Mutations in a minibinder against a bacterial spore germination domain

The target is a bacterial spore germination immunoglobulin-like domain-containing protein from Bacillaceae, possibly represented here by a single domain. Its site combines an exposed strand edge with a hydrophobic patch bordered by glutamates.

Target sequence: MTTKASLYTGSVHHPSEEVESFTVTEENPSFKDVKVREVKGRYTVSGRACVSNGSFYYSVEDGHSVVLSETLLKVNKEAPNWTEFSIILPEMEGRTGNLFLNLYERDKGDGKVIHSYTVALP

Starting binder, 78 residues: NHYYPFPKVKIKDGLSRRGLYLTLAQILKREYPDIRRATVDMEVEYDGEKYLIKADIEIKKNGSMKVEFKARRVPPPQ

All structures are computed, and each outcome reflects a predicted interface score rather than a measured affinity.

In the starting design, Met65, Val67, Phe69 and Ala71 of the binder's fourth strand pair backbone to backbone with target Glu26, Val24, Phe22 and Glu20, respectively. The binder's first helix lies alongside, covering target Phe22, Val24 and Phe100. Each mutant is made from and compared with the incumbent, the best design so far.

With R17N and R18V in the helix, the modelled interface deteriorates. In the incumbent, Arg17 forms a salt bridge with target Glu20, while Arg18 pairs with target Glu61 and hydrogen-bonds to Thr118. The mutant cannot be placed reliably, plausibly because its shorter, uncharged side chains suit this acidic border less well.

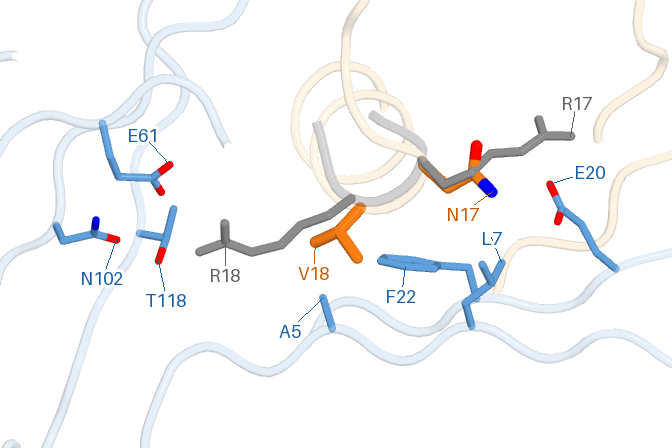
R17N and R18V are overlaid on the incumbent's pose near target Glu20, Glu61 and Thr118, with old side chains gray, new ones orange and target residues blue. Only one of the repeated predictions is pictured each time, with dashes for its possible hydrogen bonds; only those that persist from model to model count as bonds in the text.

The mutant carrying S16Q and G19L ranks lower. Binder Ser16, in a loop, and Gly19, in the helix, only graze target Phe100, with Ser16 also near target Asn98. No dependable pose emerges, and the larger side chains may crowd this close approach.

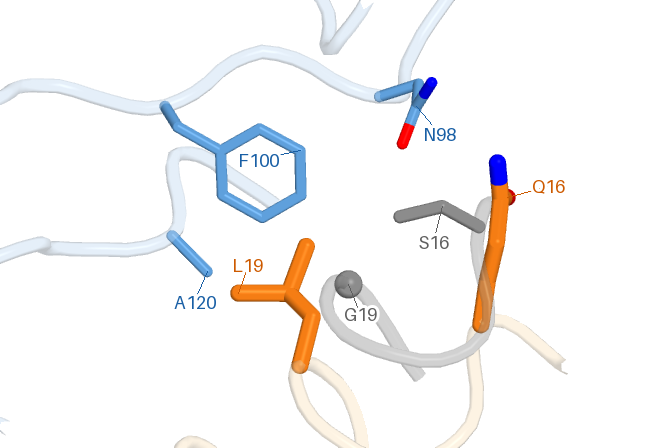
S16Q and G19L are overlaid on the incumbent's pose beside target Asn98 and Phe100.

S16Q, Q26V, M65K and A71L together are inferior by the score, and the pose is uncertain. Valine cannot reproduce the hydrogen bond from helix residue Gln26 to the backbone of target Ala120. Binder Met65 and Ala71 pair through their backbones, which could in principle survive substitution, although Met65 also rests against target Glu26.

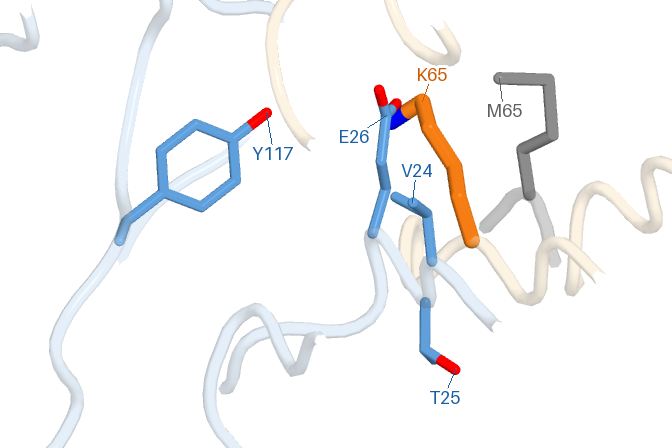
M65K is superimposed on the incumbent's pose near target Val24, Thr25 and Glu26.

Combining R18K with M65Y gives a mutant that ranks lower and lacks a reliable placement. Lysine keeps the charge but may not reach both target Glu61 and Thr118 as arginine's broad guanidinium group does. Alternatively, the rigid tyrosine may fit less well than methionine against target Glu26.

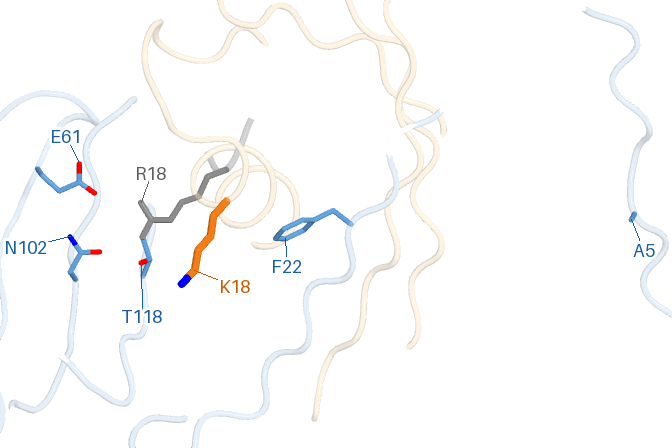
R18K is shown with target Glu61 and Thr118.

L15T, R17Y and K66W leave the ranking about level, and the incumbent stays. The pose shifts, and binder Thr15 meets target Gly97 where Leu15 met Asn98. Binder Trp66 keeps the contact with target Thr23, and Tyr17 still lies against target Glu20 without a salt bridge. That charge pair therefore seems dispensable, at least in this combination.

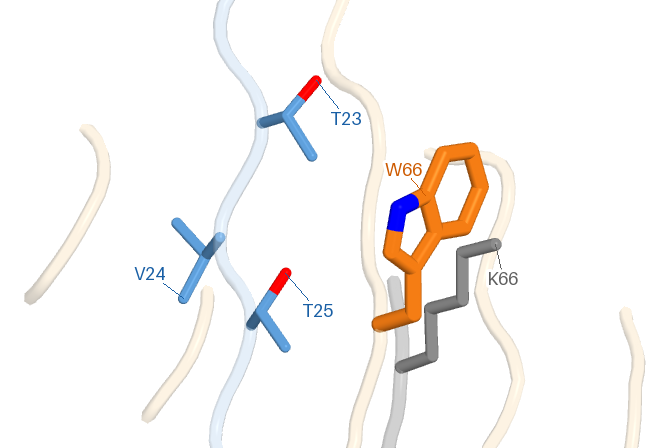
K66W is shown beside target Thr23, Val24 and Thr25.

Under K12I, G14T, G19L and A71F, the modelled interface deteriorates, leaving no trustworthy pose. Isoleucine lacks the amine with which loop residue Lys12 can hydrogen-bond to the backbone of target Pro122. The other mutations add bulk where the binder has small residues close to the target, so crowding is also possible.

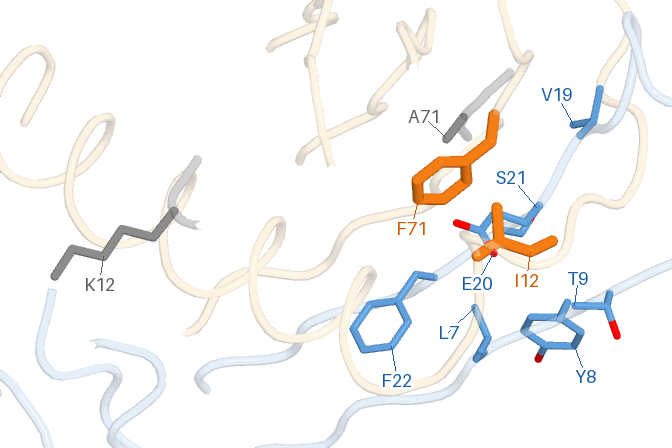
K12I and A71F are overlaid on the incumbent's pose, with target Leu7, Val19, Glu20 and Phe22 among the residues drawn.

The R18L, A25Y and K60H mutant is inferior by the score, with its position unresolved. Leucine cannot make the polar contacts of binder Arg18, and tyrosine may be too large where helix residue Ala25 meets target Val24. Lys60, in the binder's third strand, has no consistent target contact to lose.

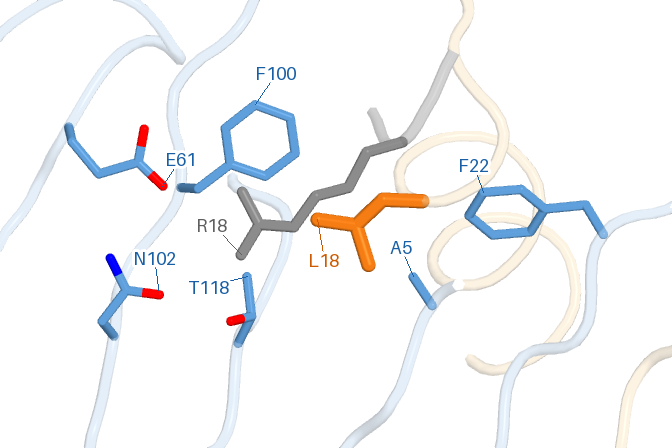
R18L is superimposed on the incumbent's pose near target Glu61, Phe100 and Thr118.

Q26L, N62D, E68K and K70L jointly rank lower and yield no credible pose. Binder Asn62, Glu68 and Lys70 only brush the target, whereas Gln26 hydrogen-bonds to target Ala120. Losing that bond is a possible cause, as is placing a negative charge near target Glu27.

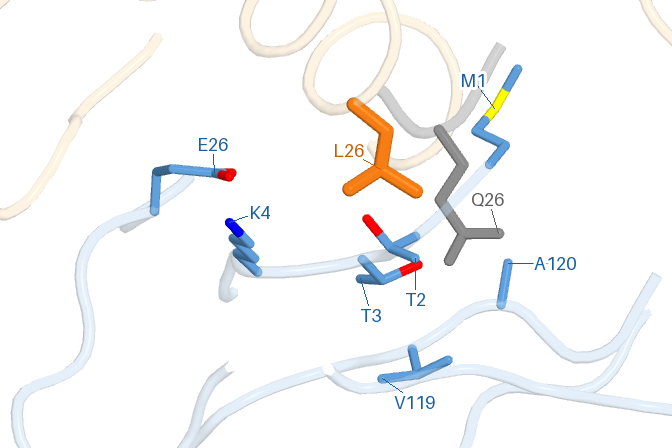
Q26L is shown with target Val119 and Ala120.

With R18K and D56T, the modelled interface deteriorates and the placement is doubtful. Asp56, in the binder's third strand, makes no steady contact with the target. Lysine at binder position 18 has now fared poorly with different partners, suggesting that charge alone does not replace arginine, though neither mutant isolates it.

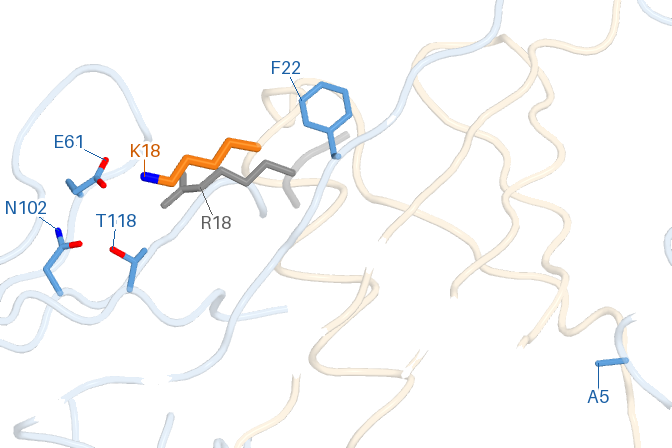
R18K is drawn among target Phe22, Glu61 and Thr118.

The pair L15F and F69L is inferior by the score. The incumbent's Phe69 sits against target Phe22 and Val24, and leucine may fill that hydrophobic space less completely. Binder Leu15 touches target Asn98, where a ring might be awkward, but the mutant's pose is too uncertain to separate these ideas.

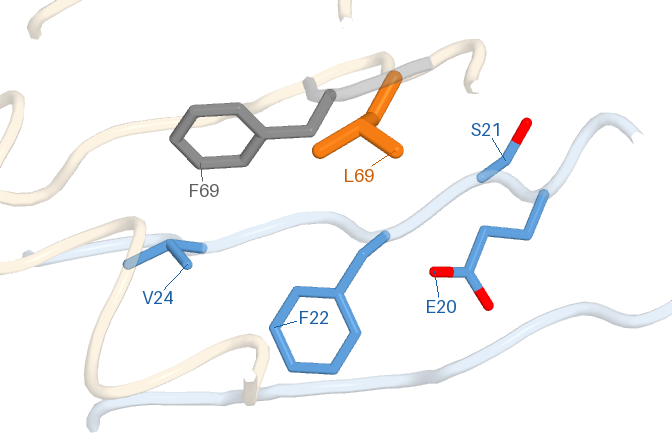
F69L is overlaid on the incumbent's pose against target Phe22 and Val24.

R17Q, Q26L and F69W produce a mutant that ranks lower, again without a secure pose. Its side chains can form neither the salt bridge to target Glu20 nor the hydrogen bond to target Ala120. Tryptophan remains aromatic but may overfill the space that phenylalanine occupies.

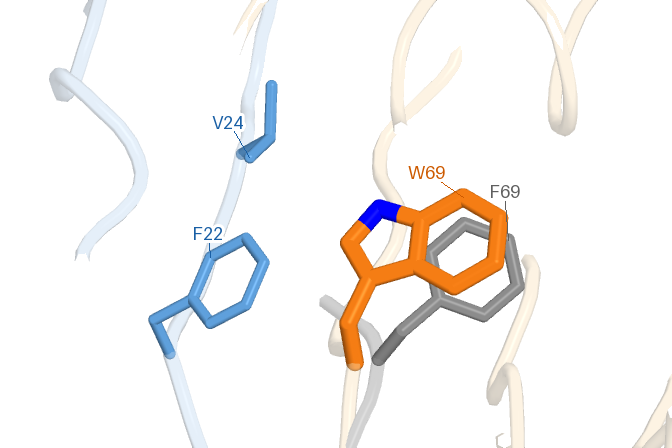
F69W is shown with target Phe22 and Val24.

With L15M and K50E, the modelled interface improves, and both mutations are carried forward. Binder Leu15 rested on target Asn98, whereas Met15 only skims Asn98 and Pro122. Position 50, in the binder's third strand, has no steady target contact before or after. The contacts do not explain the gain.

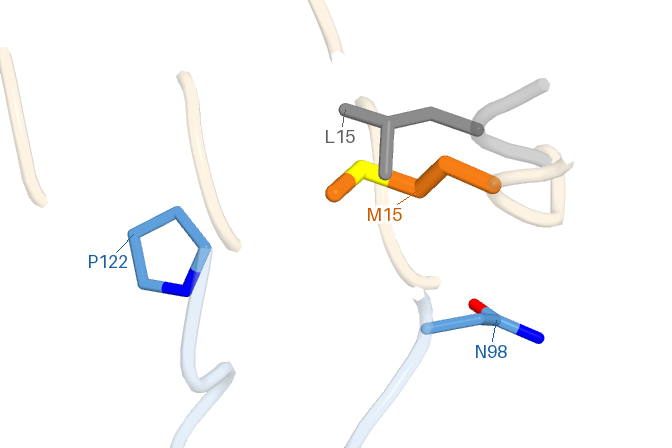
L15M is shown beside target Asn98 and Pro122.

R18Q, Q26V, K66L and K70Q rank far lower than the new incumbent. In that design, Arg18 lies against target Phe22 and Thr118 and hydrogen-bonds to the latter, Gln26 bonds to target Ala120, and Lys66 touches target Thr23. The mutant has no reliable pose, perhaps because it disturbs these contacts while removing three positive charges near an acidic site.

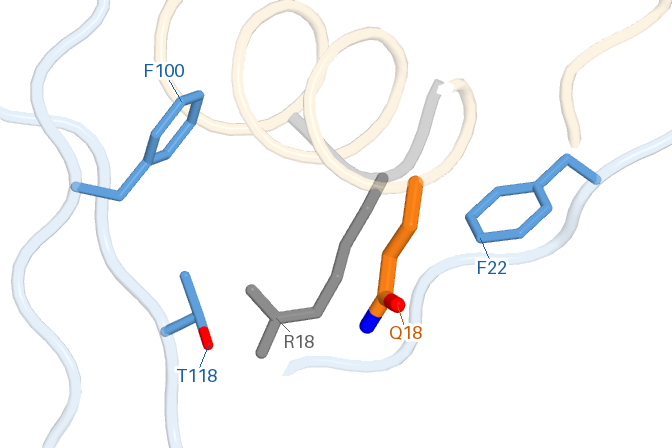
R18Q is drawn with target Phe22, Phe100 and Thr118.

The F69H and A71R mutant is markedly inferior by the score and cannot be positioned with confidence. Histidine puts a smaller, more polar ring where binder Phe69 covers target Phe22 and Val24, which probably suits that patch poorly. Arginine might also disturb the strand pairing at target Glu20.

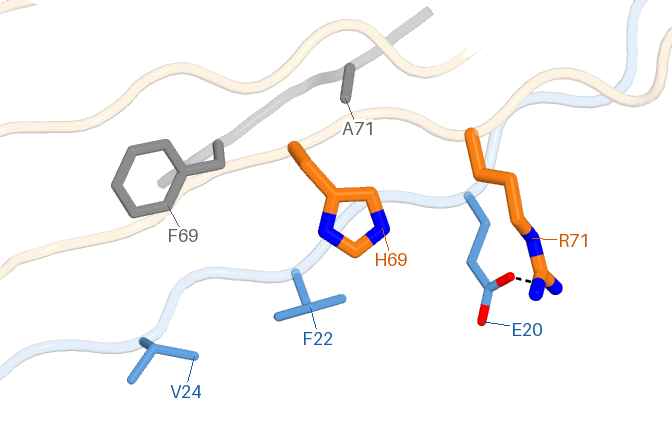
F69H and A71R are shown with target Glu20, Phe22 and Val24.

With R17V, Q26I, L52M and R72Q, the modelled interface deteriorates sharply, and the pose becomes unclear. The incumbent's Arg17 and Arg72 form salt bridges with target Glu20 and Glu17, respectively, and its Gln26 bonds to target Ala120. None of the replacements can do the same, so the losses may add up. Binder Leu52 has no regular target contact.

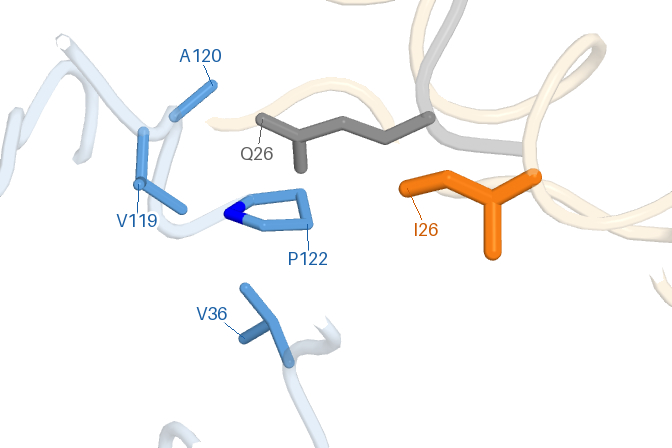
Q26I is superimposed on the incumbent's pose near target Val119, Ala120 and Pro122.

P5F, P7M and I59V rank far higher, and this mutant becomes the incumbent. These positions, in the binder's first and third strands, make no steady target contact in either design. Elsewhere, binder Lys60 gains a salt bridge with target Glu27, and the Met65 backbone gains a further hydrogen bond to target Glu26. Proline lacks a backbone amide hydrogen and often disrupts sheets, so its removal may steady the fold, although the share due to I59V is unknown.

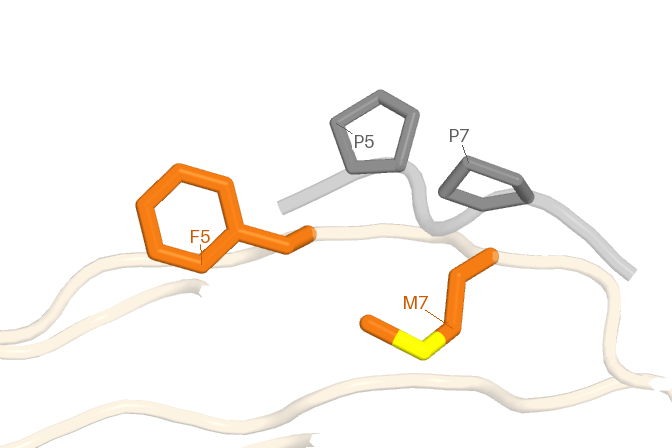
P5F and P7M are shown with no target residue close enough to draw.

The mutant with E49D, E58K, K60D and E68D is superior by the score, and all four mutations are kept. Binder Asp68 hydrogen-bonds to target Thr23, which the longer Glu68 scarcely touched. Binder positions 49 and 58 remain without steady target contacts, while K60D replaces the salt bridge to target Glu27 with a like charge nearby. The new hydrogen bond may help offset that repulsion, but no single mutation can be credited.

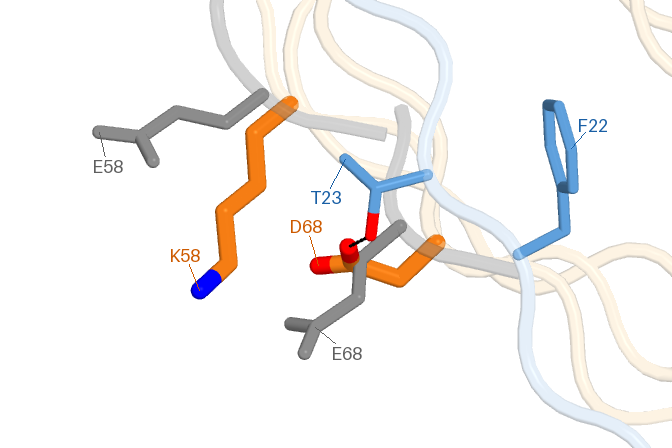
E68D and E58K are shown with target Phe22 and Thr23.

This mutant is the best design overall, ranking far higher than the start with a confidently predicted interface. It carries P5F, P7M, L15M, E49D, K50E, E58K, I59V, K60D and E68D.

Final sequence: NHYYFFMKVKIKDGMSRRGLYLTLAQILKREYPDIRRATVDMEVEYDGDEYLIKADIKVDKNGSMKVDFKARRVPPPQ

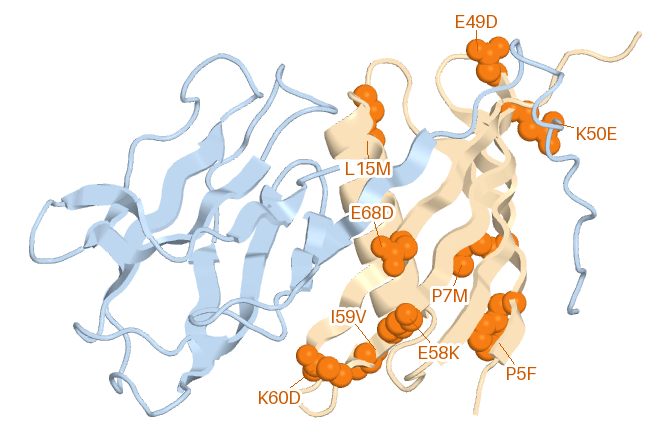
The whole final complex has the target in pale blue and the binder in pale orange, with side chains that differ from the start as orange spheres.

The predictions favor a binder that extends the target's sheet through the backbones of positions 65, 67, 69 and 71 and covers the adjacent patch with nonpolar surfaces. Binder Phe69, Tyr21, Leu22 and Ala25 together provide that cover over target Phe22, Val24 and Phe100. Around them, the favored design uses Arg18 to hydrogen-bond to target Thr118, Gln26 to the backbone of target Ala120, Lys12 to that of target Pro122, and a short Asp68 to target Thr23. Binder Arg17 and Lys29 complement target Glu20 and Glu26, although the mutants at binder positions 17 and 60 suggest that not every salt bridge is needed.

The predictions disfavor mutants that replace binder Arg18, Gln26 or Phe69, or enlarge Ser16, Gly19, Ala25 or Ala71, with the caveat that each change was tested alongside others. What they favor is keeping those residues and supporting them with a sheet that has strand-compatible residues in place of prolines.